A nanobody against the BAR domain of sorting nexin-9

The surface this nanobody covers lies along the helices of the BAR domain of human sorting nexin-9. It is a largely nonpolar patch, with a glutamate and a histidine toward one end, and lysines and an arginine toward the other. All structures and binding outcomes here are computed predictions, and none comes from an experiment.

Target sequence: LVEIEQKCEAVGKFTKAMDDGVKELLTVGQEHWKRCTGPLPKEYQKIGKALQSLATVFSSSGYQGETDLNDAITEAGKTYEEIASLVAEQPKKDLHFLMECNHEYKGFLGCFPDIIGTHKGAIEKVKESDKLVATSKITLQDKQNMVKRVSIMSYALQAEMNHFHSNRIYDYNSVIRLYLEQQVQFYETIAEKLRQALSRFPVM

Starting nanobody: QLQLVESGGGLVQAGGSMRLSCAASGSISFYFMGWHRQAPGKQRELVAAILIRGSGYDDSVKGRFTISRDNTKNTVYLQMNSLKVEDTAVYYCARFLSEFGTWDYWGQGTQVTVSS

This is the structural model for those sequences.
């Protein structure tokens, strides 16, 4: 019985801690998604448009020696507008899958408080059973059935946790790997676009 | 207000197999569900329980009985193999309630008779 109670408490502690962690990641991820689809692309668009406007002003000077510079600034501006589009589309490629995995686990974890409470209640009845037998409120057979029930429930819970841990290890490895792979591709694409824009500006 | 309806019982020879079904009128997805049995003159006893996918068994049926569920049908099953005369009982499906050591919803029961 002590071992059964310790195992129940361990499941309760872990599932609560994981529930808190999953919720935190969902909150941070949702806020990041909002930034990526609204304010952040707008900031890149503003830089891009400002550079293009400056190139237009420079071109109005009439000086013949600045055409290469003004073209380079125009293309750098367009590059930032392209980056804005990449930022806006990126959450669909990476963050989405991480958030979906966490939504599914939030659902699973939401079930455990009731499951743990039910199992704890059964454990407490077994702990009271000796007194209840001694005062003839239940029979010895009633106590034996209560112990058997708690044992069967404990085994079912531990088997469930084995499934949960196995699935969790696979799922989180997969989704974080995908997230990081897509993040790498995102930054490499941005770096290449910036490198192309930079090539128009010679060392002087 | 949850209703549980067992089916699939009957007469079977020792060594045979039988599958019991328990159809629920509502969601059972996140509750301990269990199969109990009551032989003549004996107390009702839990023989198998299932949570979502994790299951547990009484020693007398381990290796012979398998509890499972189908979430799309709100149904719990008990596959009984290598049946013995001692398995003869009325089998009840129930949803577990921890308070007072009782299960809060019970079916009507289905008779399983194992002949030698």
């Amino acid at each position: 019985l002590v071992e059964i109670e310790q195992k129940c408490e361990a499941v309760g502690k872990f599932t609560k801690a994981m529930d808190d962690g999953v919720k935190e990641l969902l909150t941070v991820g949702q806020e990041h998604w909002k930034r990526c689809t609204g304010p952040l692309p707008k900031e890149y668009q503003k830089i891009g448009k400002a550079l293009q406007s400056l190139a237009t002003v420079f071109s109005s000077s009439g000086y013949q020696g600045e055409t290469d510079l003004n073209d380079a600034i125009t293309e750098a501006g367009k590059t930032y507008e392209e980056i804005a589009s990449l930022v806006a589309e990126q959450p669909k490629k990476d963050l989405h899958f991480l958030m979906e995995c966490n939504h599914e686990y939030k659902g699973f974890l939401g079930c455990f408080p009731d499951i743990i409470g039910t199992h704890k209640g059964a454990i407490e009845k077994v702990k009271e059973s000796d007194k209840l037998v001694a005062t003839s409120k239940i029979t010895l057979q009633d106590k034996q059935n209560m112990v058997k029930r708690v044992s069967i429930m404990s085994y079912a819970l531990q088997a469930e946790m084995n499934h949960f841990h196995s699935n969790r290890i696979y799922d989180y490895n997969s989704v974080i790997r995908l997230y990081l792979e897509q993040q790498v591709q995102f930054y490499e694409t941005i770096a290449e676009k910036l490198r192309q824009a930079l090539s128009r500006f010679p060392v002087m | 207000q949850l209703q549980l309806v067992e089916s699939g019982g009957g007469l079977v020879q020792a060594g045979g197999s039988m599958r019991l079904s328990c159809a629920a009128s509502g969601s059972i997805s996140f509750y301990f569900m269990g199969w109990h049995r009551q032989a003549p003159g004996k107390q009702r006893e839990l023989v198998a329980a299932i949570l979502i996918r994790g299951s547990g068994y009484d020693d007398s049926v381990k290796g012979r009985f398998t509890i499972s569920r189908d979430n799309t049908k709100n149904t719990v099953y008990l596959q009984m193999n290598s049946l013995k005369v001692e398995d003869t009982a009325v089998y009840y499906c129930a949803r577990f309630l921890s308070e007072f050591g009782t299960w809060d919803y019970w079916g009507q029961g289905t008779q399983v008779t194992v002949s030698s």

Numbering is sequential along each chain and follows no antibody scheme. In the starting binder, F30 and F32 of CDR1 and F96 and S98 of CDR3 together cover target C111, T118, A122 and M153. CDR2 rests L51 against target I115 and L157, hydrogen-bonds through its backbone to target E160, and pairs D58 with target K148. Framework residues Q43, E45 and L46 also touch the target. Each mutant is made from the best design so far and compared with it.

Is the L51I/F100E mutant predicted to bind the target worse?

Result: No, better, and both substitutions are carried forward. Binder I51 keeps the leucine's contacts with target I115, L157 and E160 and adds A156, so a side chain that branches nearer the backbone may fit this spot more closely. In CDR3, position 100 only grazes target K125 before and after, although glutamate may suit the positive charge there. Either substitution could account for the gain.

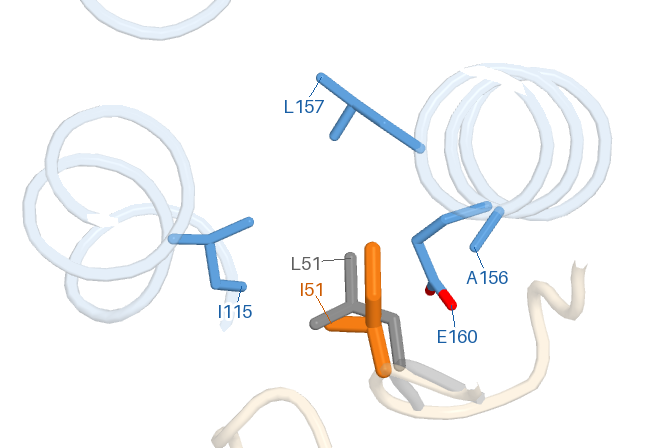
L51I beside target I115, A156, L157 and E160, with the old side chain gray, the new one orange and target residues blue. In every panel, a dashed line is a polar contact in that particular model; a bond that most other predictions lack is treated as absent in the text.

Is the F32S/G54F/G101T mutant predicted to bind more strongly?

Result: No, it appears to bind far more weakly, and it cannot be placed reliably on the target. Serine removes the ring that lay against target I115, T118 and M153, while phenylalanine adds bulk where the binder's G54 backbone bonded to target E160. Both are plausible causes, and the effect of G101T in CDR3 cannot be separated from theirs.

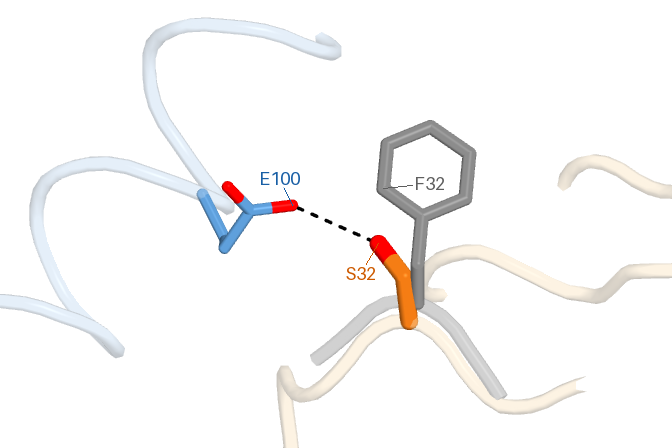
F32S with the target's E100, the old binder laid onto the new pose.

Is the I52P/G56L version expected to be a better binder than the best design so far?

Result: No, it is predicted to be much poorer, with no dependable binding geometry. Proline lacks a backbone NH, so it cannot donate the hydrogen bond that binder I52 makes to target E160. Leucine may also crowd CDR2 where G56 skimmed target I152, Y155 and A156.

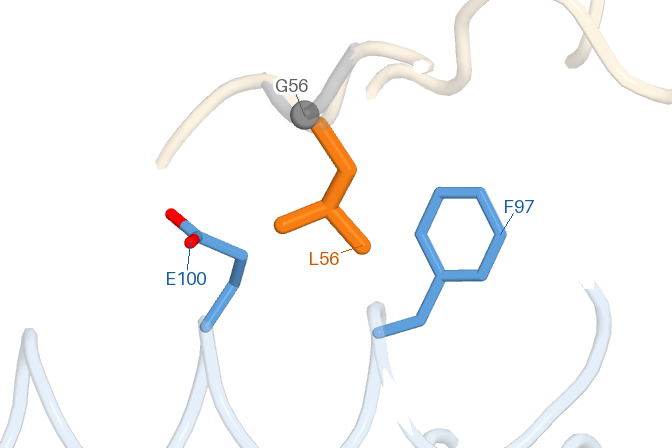
G56L with the target's F97 and E100, the old binder laid onto the new pose.

Does R53D/G54S improve predicted binding?

Result: No, it stays about the same, and the mutant is not kept. Binder D53 retains the backbone bond to target E160 but lacks the arginine's contact with H163. Binder S54 adds packing on target A159 and E160 and further hydrogen bonds to E160, while neighbouring I52 loses its own backbone bond to that glutamate. The gains and losses may cancel.

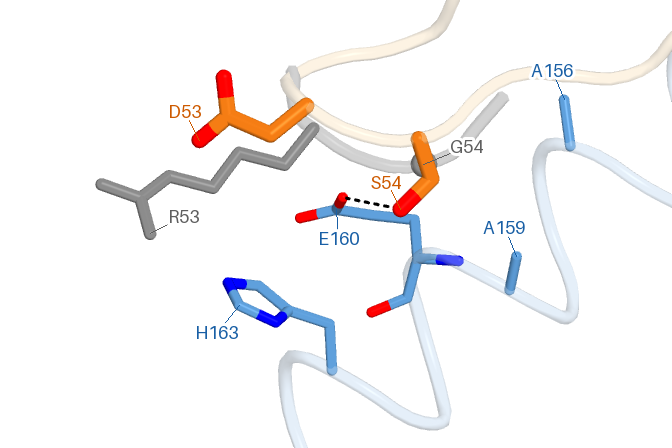
G54S and R53D near target A156, A159, E160 and H163.

Is the R53Y/G54K/D58Q mutant expected to bind worse?

Result: Yes, far worse, and no trustworthy complex is predicted. Glutamine removes the charge that paired binder D58 with target K148, and tyrosine replaces the arginine lying against target H163. A lysine near target E160 might look attractive, but a long side chain at binder position 54 may keep the backbone from approaching it.

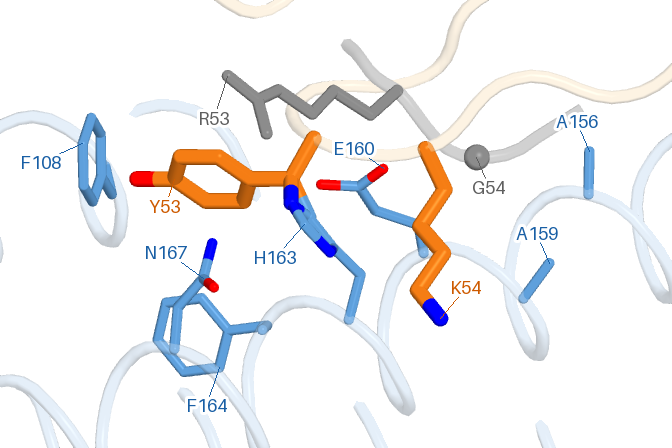
R53Y and G54K with target F108, A156, A159, E160 and H163.

Is the F32A/I51L/S55A mutant predicted to bind more strongly?

Result: No, it appears to bind more weakly. Binder A32 just reaches target M153 and gives up the ring's packing on I115 and T118, probably leaving a gap. Binder L51 touches the same residues as isoleucine, and A55 remains at the margin. In CDR3, S98 and W103 also lose their respective contacts with target T118 and R149.

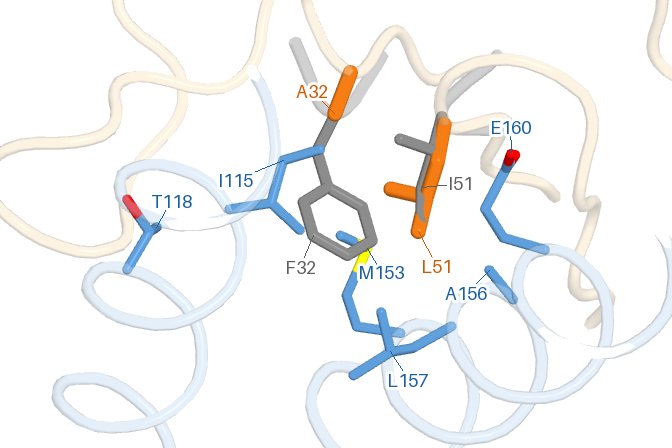
I51L and F32A among target I115, T118, M153, A156, L157 and E160.

Would the F30Y/I52F/D104A version be a better binder, by prediction?

Result: No, it is on par, and the best design so far stands. Binder Y30 sits on target C111 as phenylalanine did. Binder F52 spreads onto target F108 and I115 but loses the backbone bond to E160, which may offset the added packing. Position 104 in CDR3 has no lasting target contact in either form.

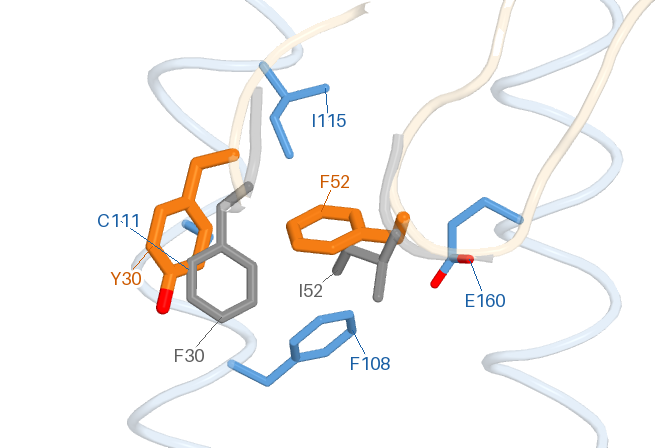
I52F and F30Y beside target F108, C111, I115 and E160.

Does F32V/S55F make the modelled nanobody bind better?

Result: No, predicted binding is worse. Binder V32 still meets target I115 and M153 but falls short of T118, and the large ring at binder position 55 finds no firm packing in return. The salt bridge from binder D58 to target K148 also disappears. Thinner coverage of the nonpolar patch may outweigh the contacts gained elsewhere.

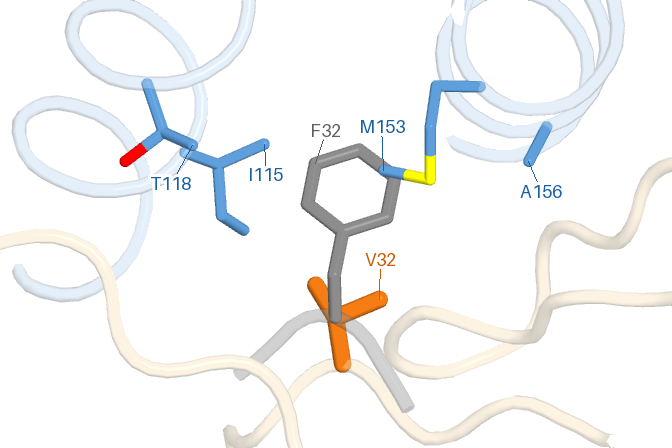
F32V near target I115, T118, M153 and A156.

Is the G54Y/S55L mutant predicted to bind worse?

Result: Yes, far worse, without a convincing placement on the target. Both substitutions enlarge the stretch of CDR2 that runs past target A156, A159 and E160. Phenylalanine, lysine and tyrosine at binder position 54 all accompany this outcome, which suggests there is little room, though none is tested alone.

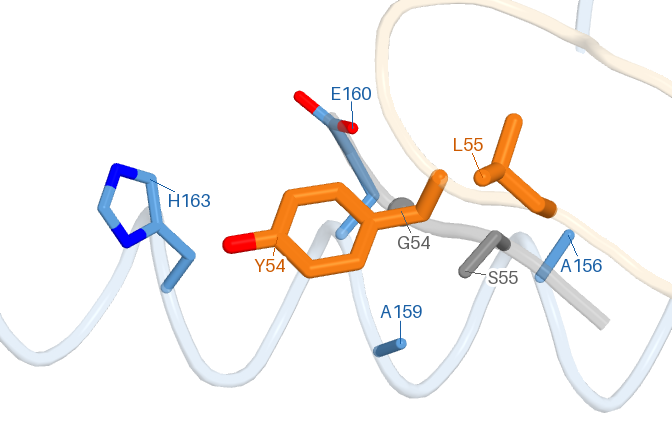
G54Y and S55L with target A156, A159, E160 and H163.

Is the F32I/G101W mutant predicted to bind more strongly?

Result: No, it appears comparable and is not adopted. Like valine, isoleucine at binder position 32 holds target I115 and M153 but loses T118. Where binder G101 made only glancing contact, tryptophan lies across target T118, H119, A122, V150 and M153. It may compensate by covering surface that the smaller residue leaves open.

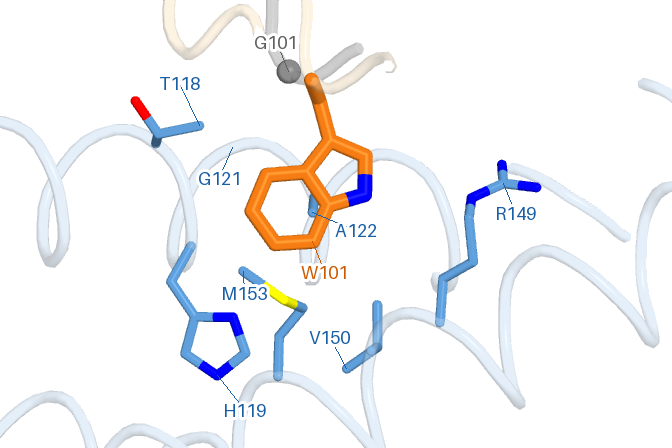
G101W among target T118, H119, A122, R149, V150 and M153.

Is the S55A/F96W/G101N version expected to be the better binder?

Result: No, the two are predicted to be on par, so nothing is carried forward. Binder W96 keeps target T118 and M153 and extends to A122 and R149. Binder N101 hydrogen-bonds to the backbone of target G121 and A122, while A55 stays peripheral. The bond from framework Q43 to target D142 is lost, but the contacts do not clearly explain why the additions bring no gain.

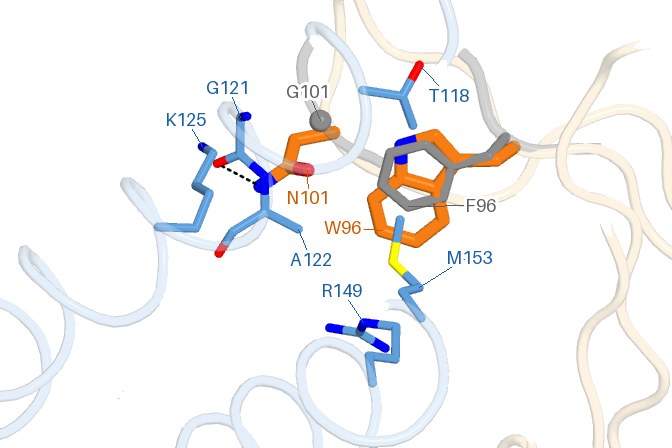
F96W and G101N near target T118, G121, A122, K125, R149 and M153.

Does F30G/F32Y/G54S raise predicted binding?

Result: No, it lowers it. Glycine strips away the binder ring that covered target C111. Binder Y32 gains hydrogen bonds to target H119 and the M153 backbone but leaves I115, and binder S54 again bonds to target E160 as I52 lets go of its bond. The new polar contacts apparently fail to repay the lost nonpolar packing.

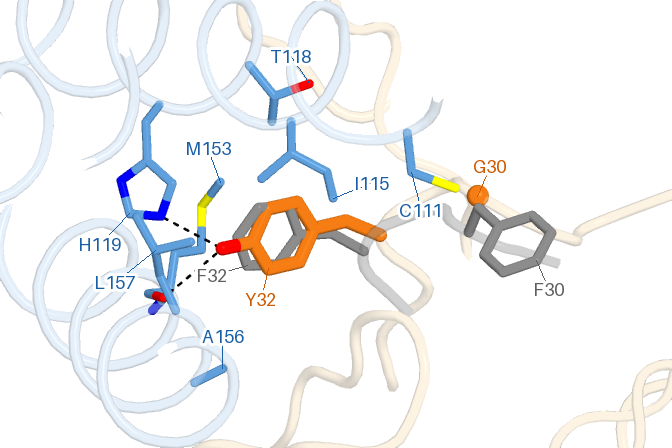
F32Y and F30G beside target C111, I115, T118, H119 and M153.

Is the F30Y/I51L mutant expected to bind worse?

Result: Yes, probably, though this prediction is less certain. Binder Y30 adds target F108 to its contact with C111, while L51 loses target A156. Binder F32 also slips off target I115 and T118, and S98 loses its packing too. Any cost may come from this looser seating of the neighbours.

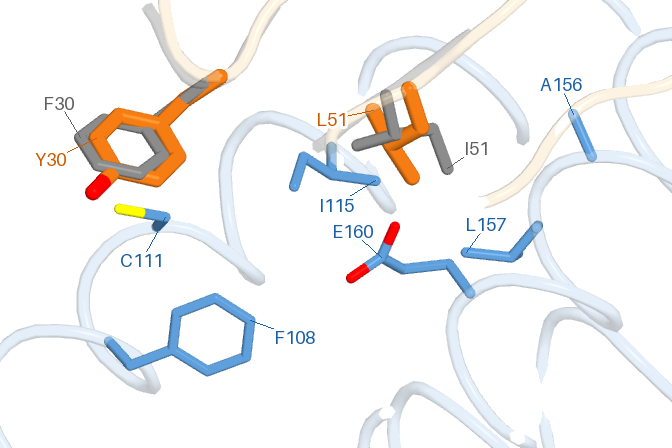
I51L and F30Y with target F108, C111, I115, A156, L157 and E160.

Is the F30G/G54S/S55A mutant predicted to bind more strongly?

Result: No, it appears to bind more weakly. Binder G30 again abandons target C111, S54 rearranges the bonds around target E160, and A55 makes little contact. This time binder F32 is unchanged, so suspicion falls on the shared F30G/G54S pair, with the missing ring a plausible cause.

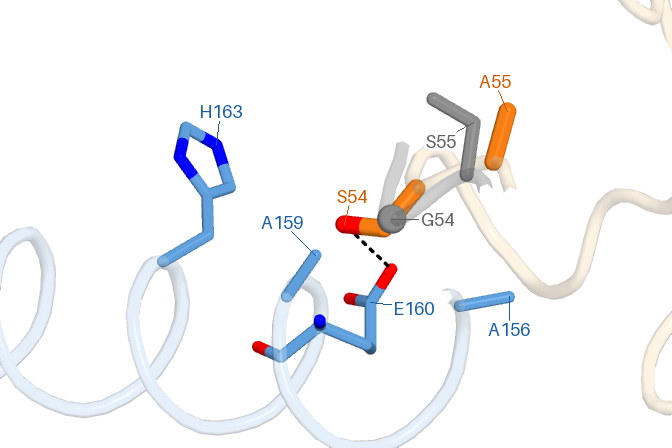
G54S and S55A near target A156, A159, E160 and H163.

Would the S55A/F96W/S98P version be predicted to outdo the best design so far?

Result: No, they are level, and the mutant is set aside. Binder W96 once more reaches target A122 and R149, while P98 only brushes target T118, where serine rested. Binder A55 changes no contacts. Position 96 seems to have room for a larger aromatic side chain, with no evident benefit.

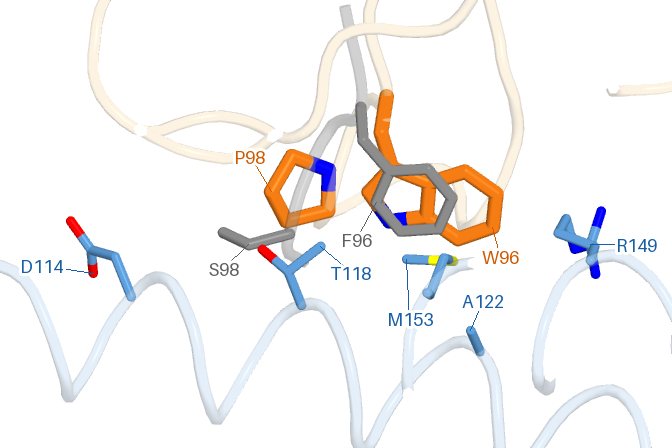
F96W and S98P beside target D114, T118, A122, R149 and M153.

Does G54S/S98Y/E100Y make the modelled nanobody bind better?

Result: No, predicted binding is far worse. Both tyrosines find partners, binder Y98 on target G117 and T118 and binder Y100 on target K125, and S54 bonds to target A159 and E160. However, binder F32 leaves target T118, I51 leaves target L157, and I52 loses its backbone bond. Added bulk in CDR3 may unseat these central contacts, and removing a negative charge near target K125 may contribute.

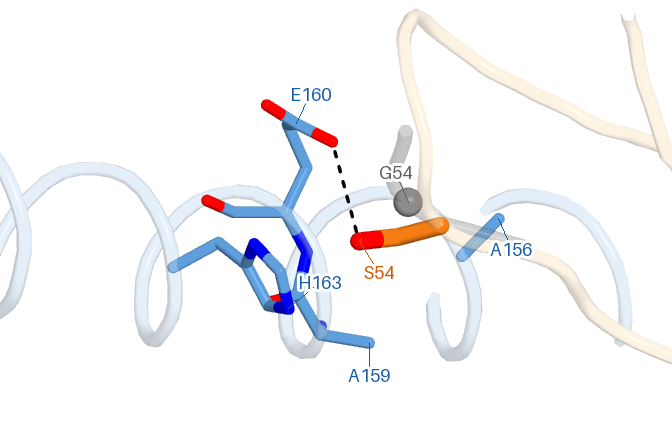
G54S with target A156, A159, E160 and H163.

Is the S55A/G101N/T102E mutant predicted to bind worse?

Result: No, better, and it becomes the best design so far. Binder T102 had no stable partner, whereas E102 forms a salt bridge with target K125. Binder N101 rests on target G121 and bonds through its backbone to the same lysine, while A55 stays marginal. S55A/G101N gave no gain alongside F96W, so the new charge pair is a likely contributor, although no mutant isolates it.

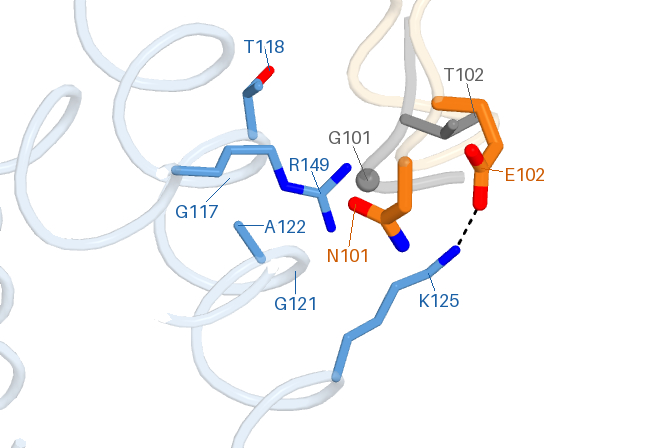
G101N and T102E near target T118, G121, A122, K125 and R149.

Is the I51F/R53S/D58E mutant predicted to bind more strongly?

Result: No, it appears to bind far more weakly. Binder E58 keeps the negative charge but touches target I152 instead of pairing with K148. Binder F51 trades target E160 for A156, and F32 loses target I115 and T118, perhaps displaced by the new ring. Hydrogen bonds from binder S53 to target E160 and H163 do not rescue the combination.

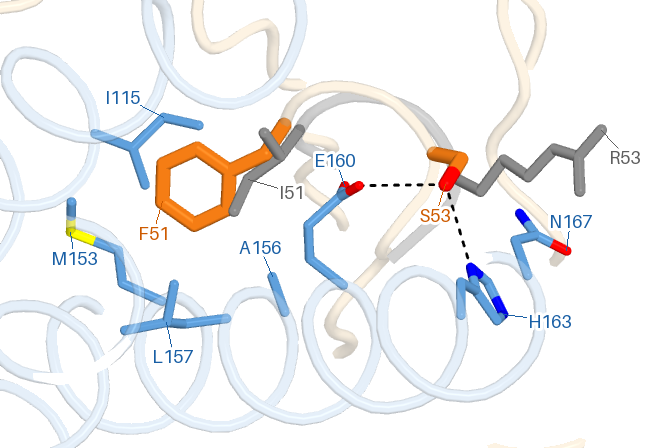
I51F and R53S among target I115, A156, L157, E160 and H163.

Is the R53D/L97G/D104A version expected to be a better binder than the best design so far?

Result: Yes, it is predicted to be the better binder, and all three substitutions are kept. The contacts explain this poorly. Binder D53 retains its backbone bond to target E160 but brings a like charge close to it and loses H163, and CDR3 positions 97 and 104 have no lasting target contact before or after. The benefit may be indirect, since binder I51, I52 and F96 gain packing on target A156, I115 and A122 respectively, even as the I52 backbone bond and the framework E45 salt bridge disappear.

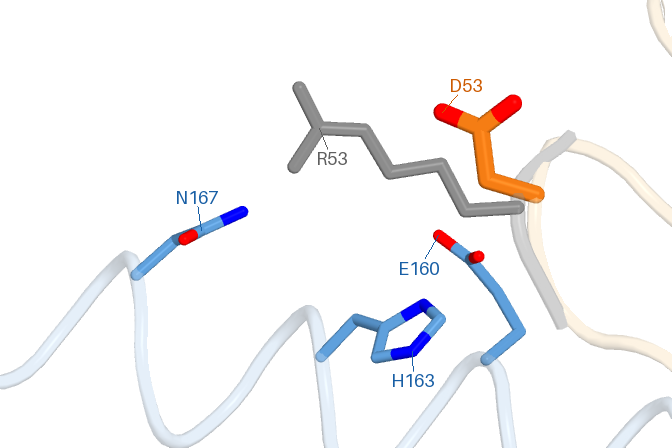
R53D beside target E160, H163 and N167.

The best design overall carries L51I/R53D/S55A/L97G/F100E/G101N/T102E/D104A. It is predicted to bind far better than the starting nanobody, and its interface is modelled with confidence.

Final nanobody: QLQLVESGGGLVQAGGSMRLSCAASGSISFYFMGWHRQAPGKQRELVAAIIIDGAGYDDSVKGRFTISRDNTKNTVYLQMNSLKVEDTAVYYCARFGSEENEWAYWGQGTQVTVSS

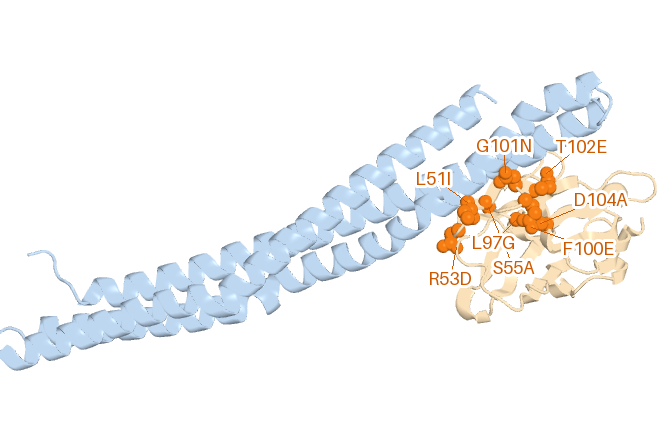
The whole final complex, with the target pale blue, the binder pale orange and side chains that differ from the start as orange spheres.

On this target, the predictions favor a binder with a closely fitted nonpolar centre. Binder F30 covers target C111 and I115, F32 spans target I115, T118, H119 and M153, and F96 lies on target T118, A122 and M153. Binder I51 and I52 extend this cover to target F108, A156 and L157. Larger aromatics at binder positions 52 and 96 appear tolerated but bring no gain in the combinations tried.

Around that centre, the predictions favor a compact CDR2 that presents the backbone of positions 53 and 54 to target E160, with glycine at 54 and small residues at 55 and 56. A positive side chain at binder position 53 is not required. The target's basic end suits acidic partners: binder D58 pairs with target K148, binder E100 bonds through its backbone to target K125, and binder E102 pairs with target R149 in the final complex. Framework Q43 bonds to target D142 and N145, and framework L46 rests on target R149 and I152.

The predictions disfavor mutants with glycine at binder position 30, small residues at 32, leucine or phenylalanine at 51, proline at 52, bulk at 54 through 56, a replacement for D58, or tyrosines at both 98 and 100. Because every mutant combines substitutions, these preferences are inferences. Added contacts at the rim often bring no predicted gain, especially when packing at the centre is lost.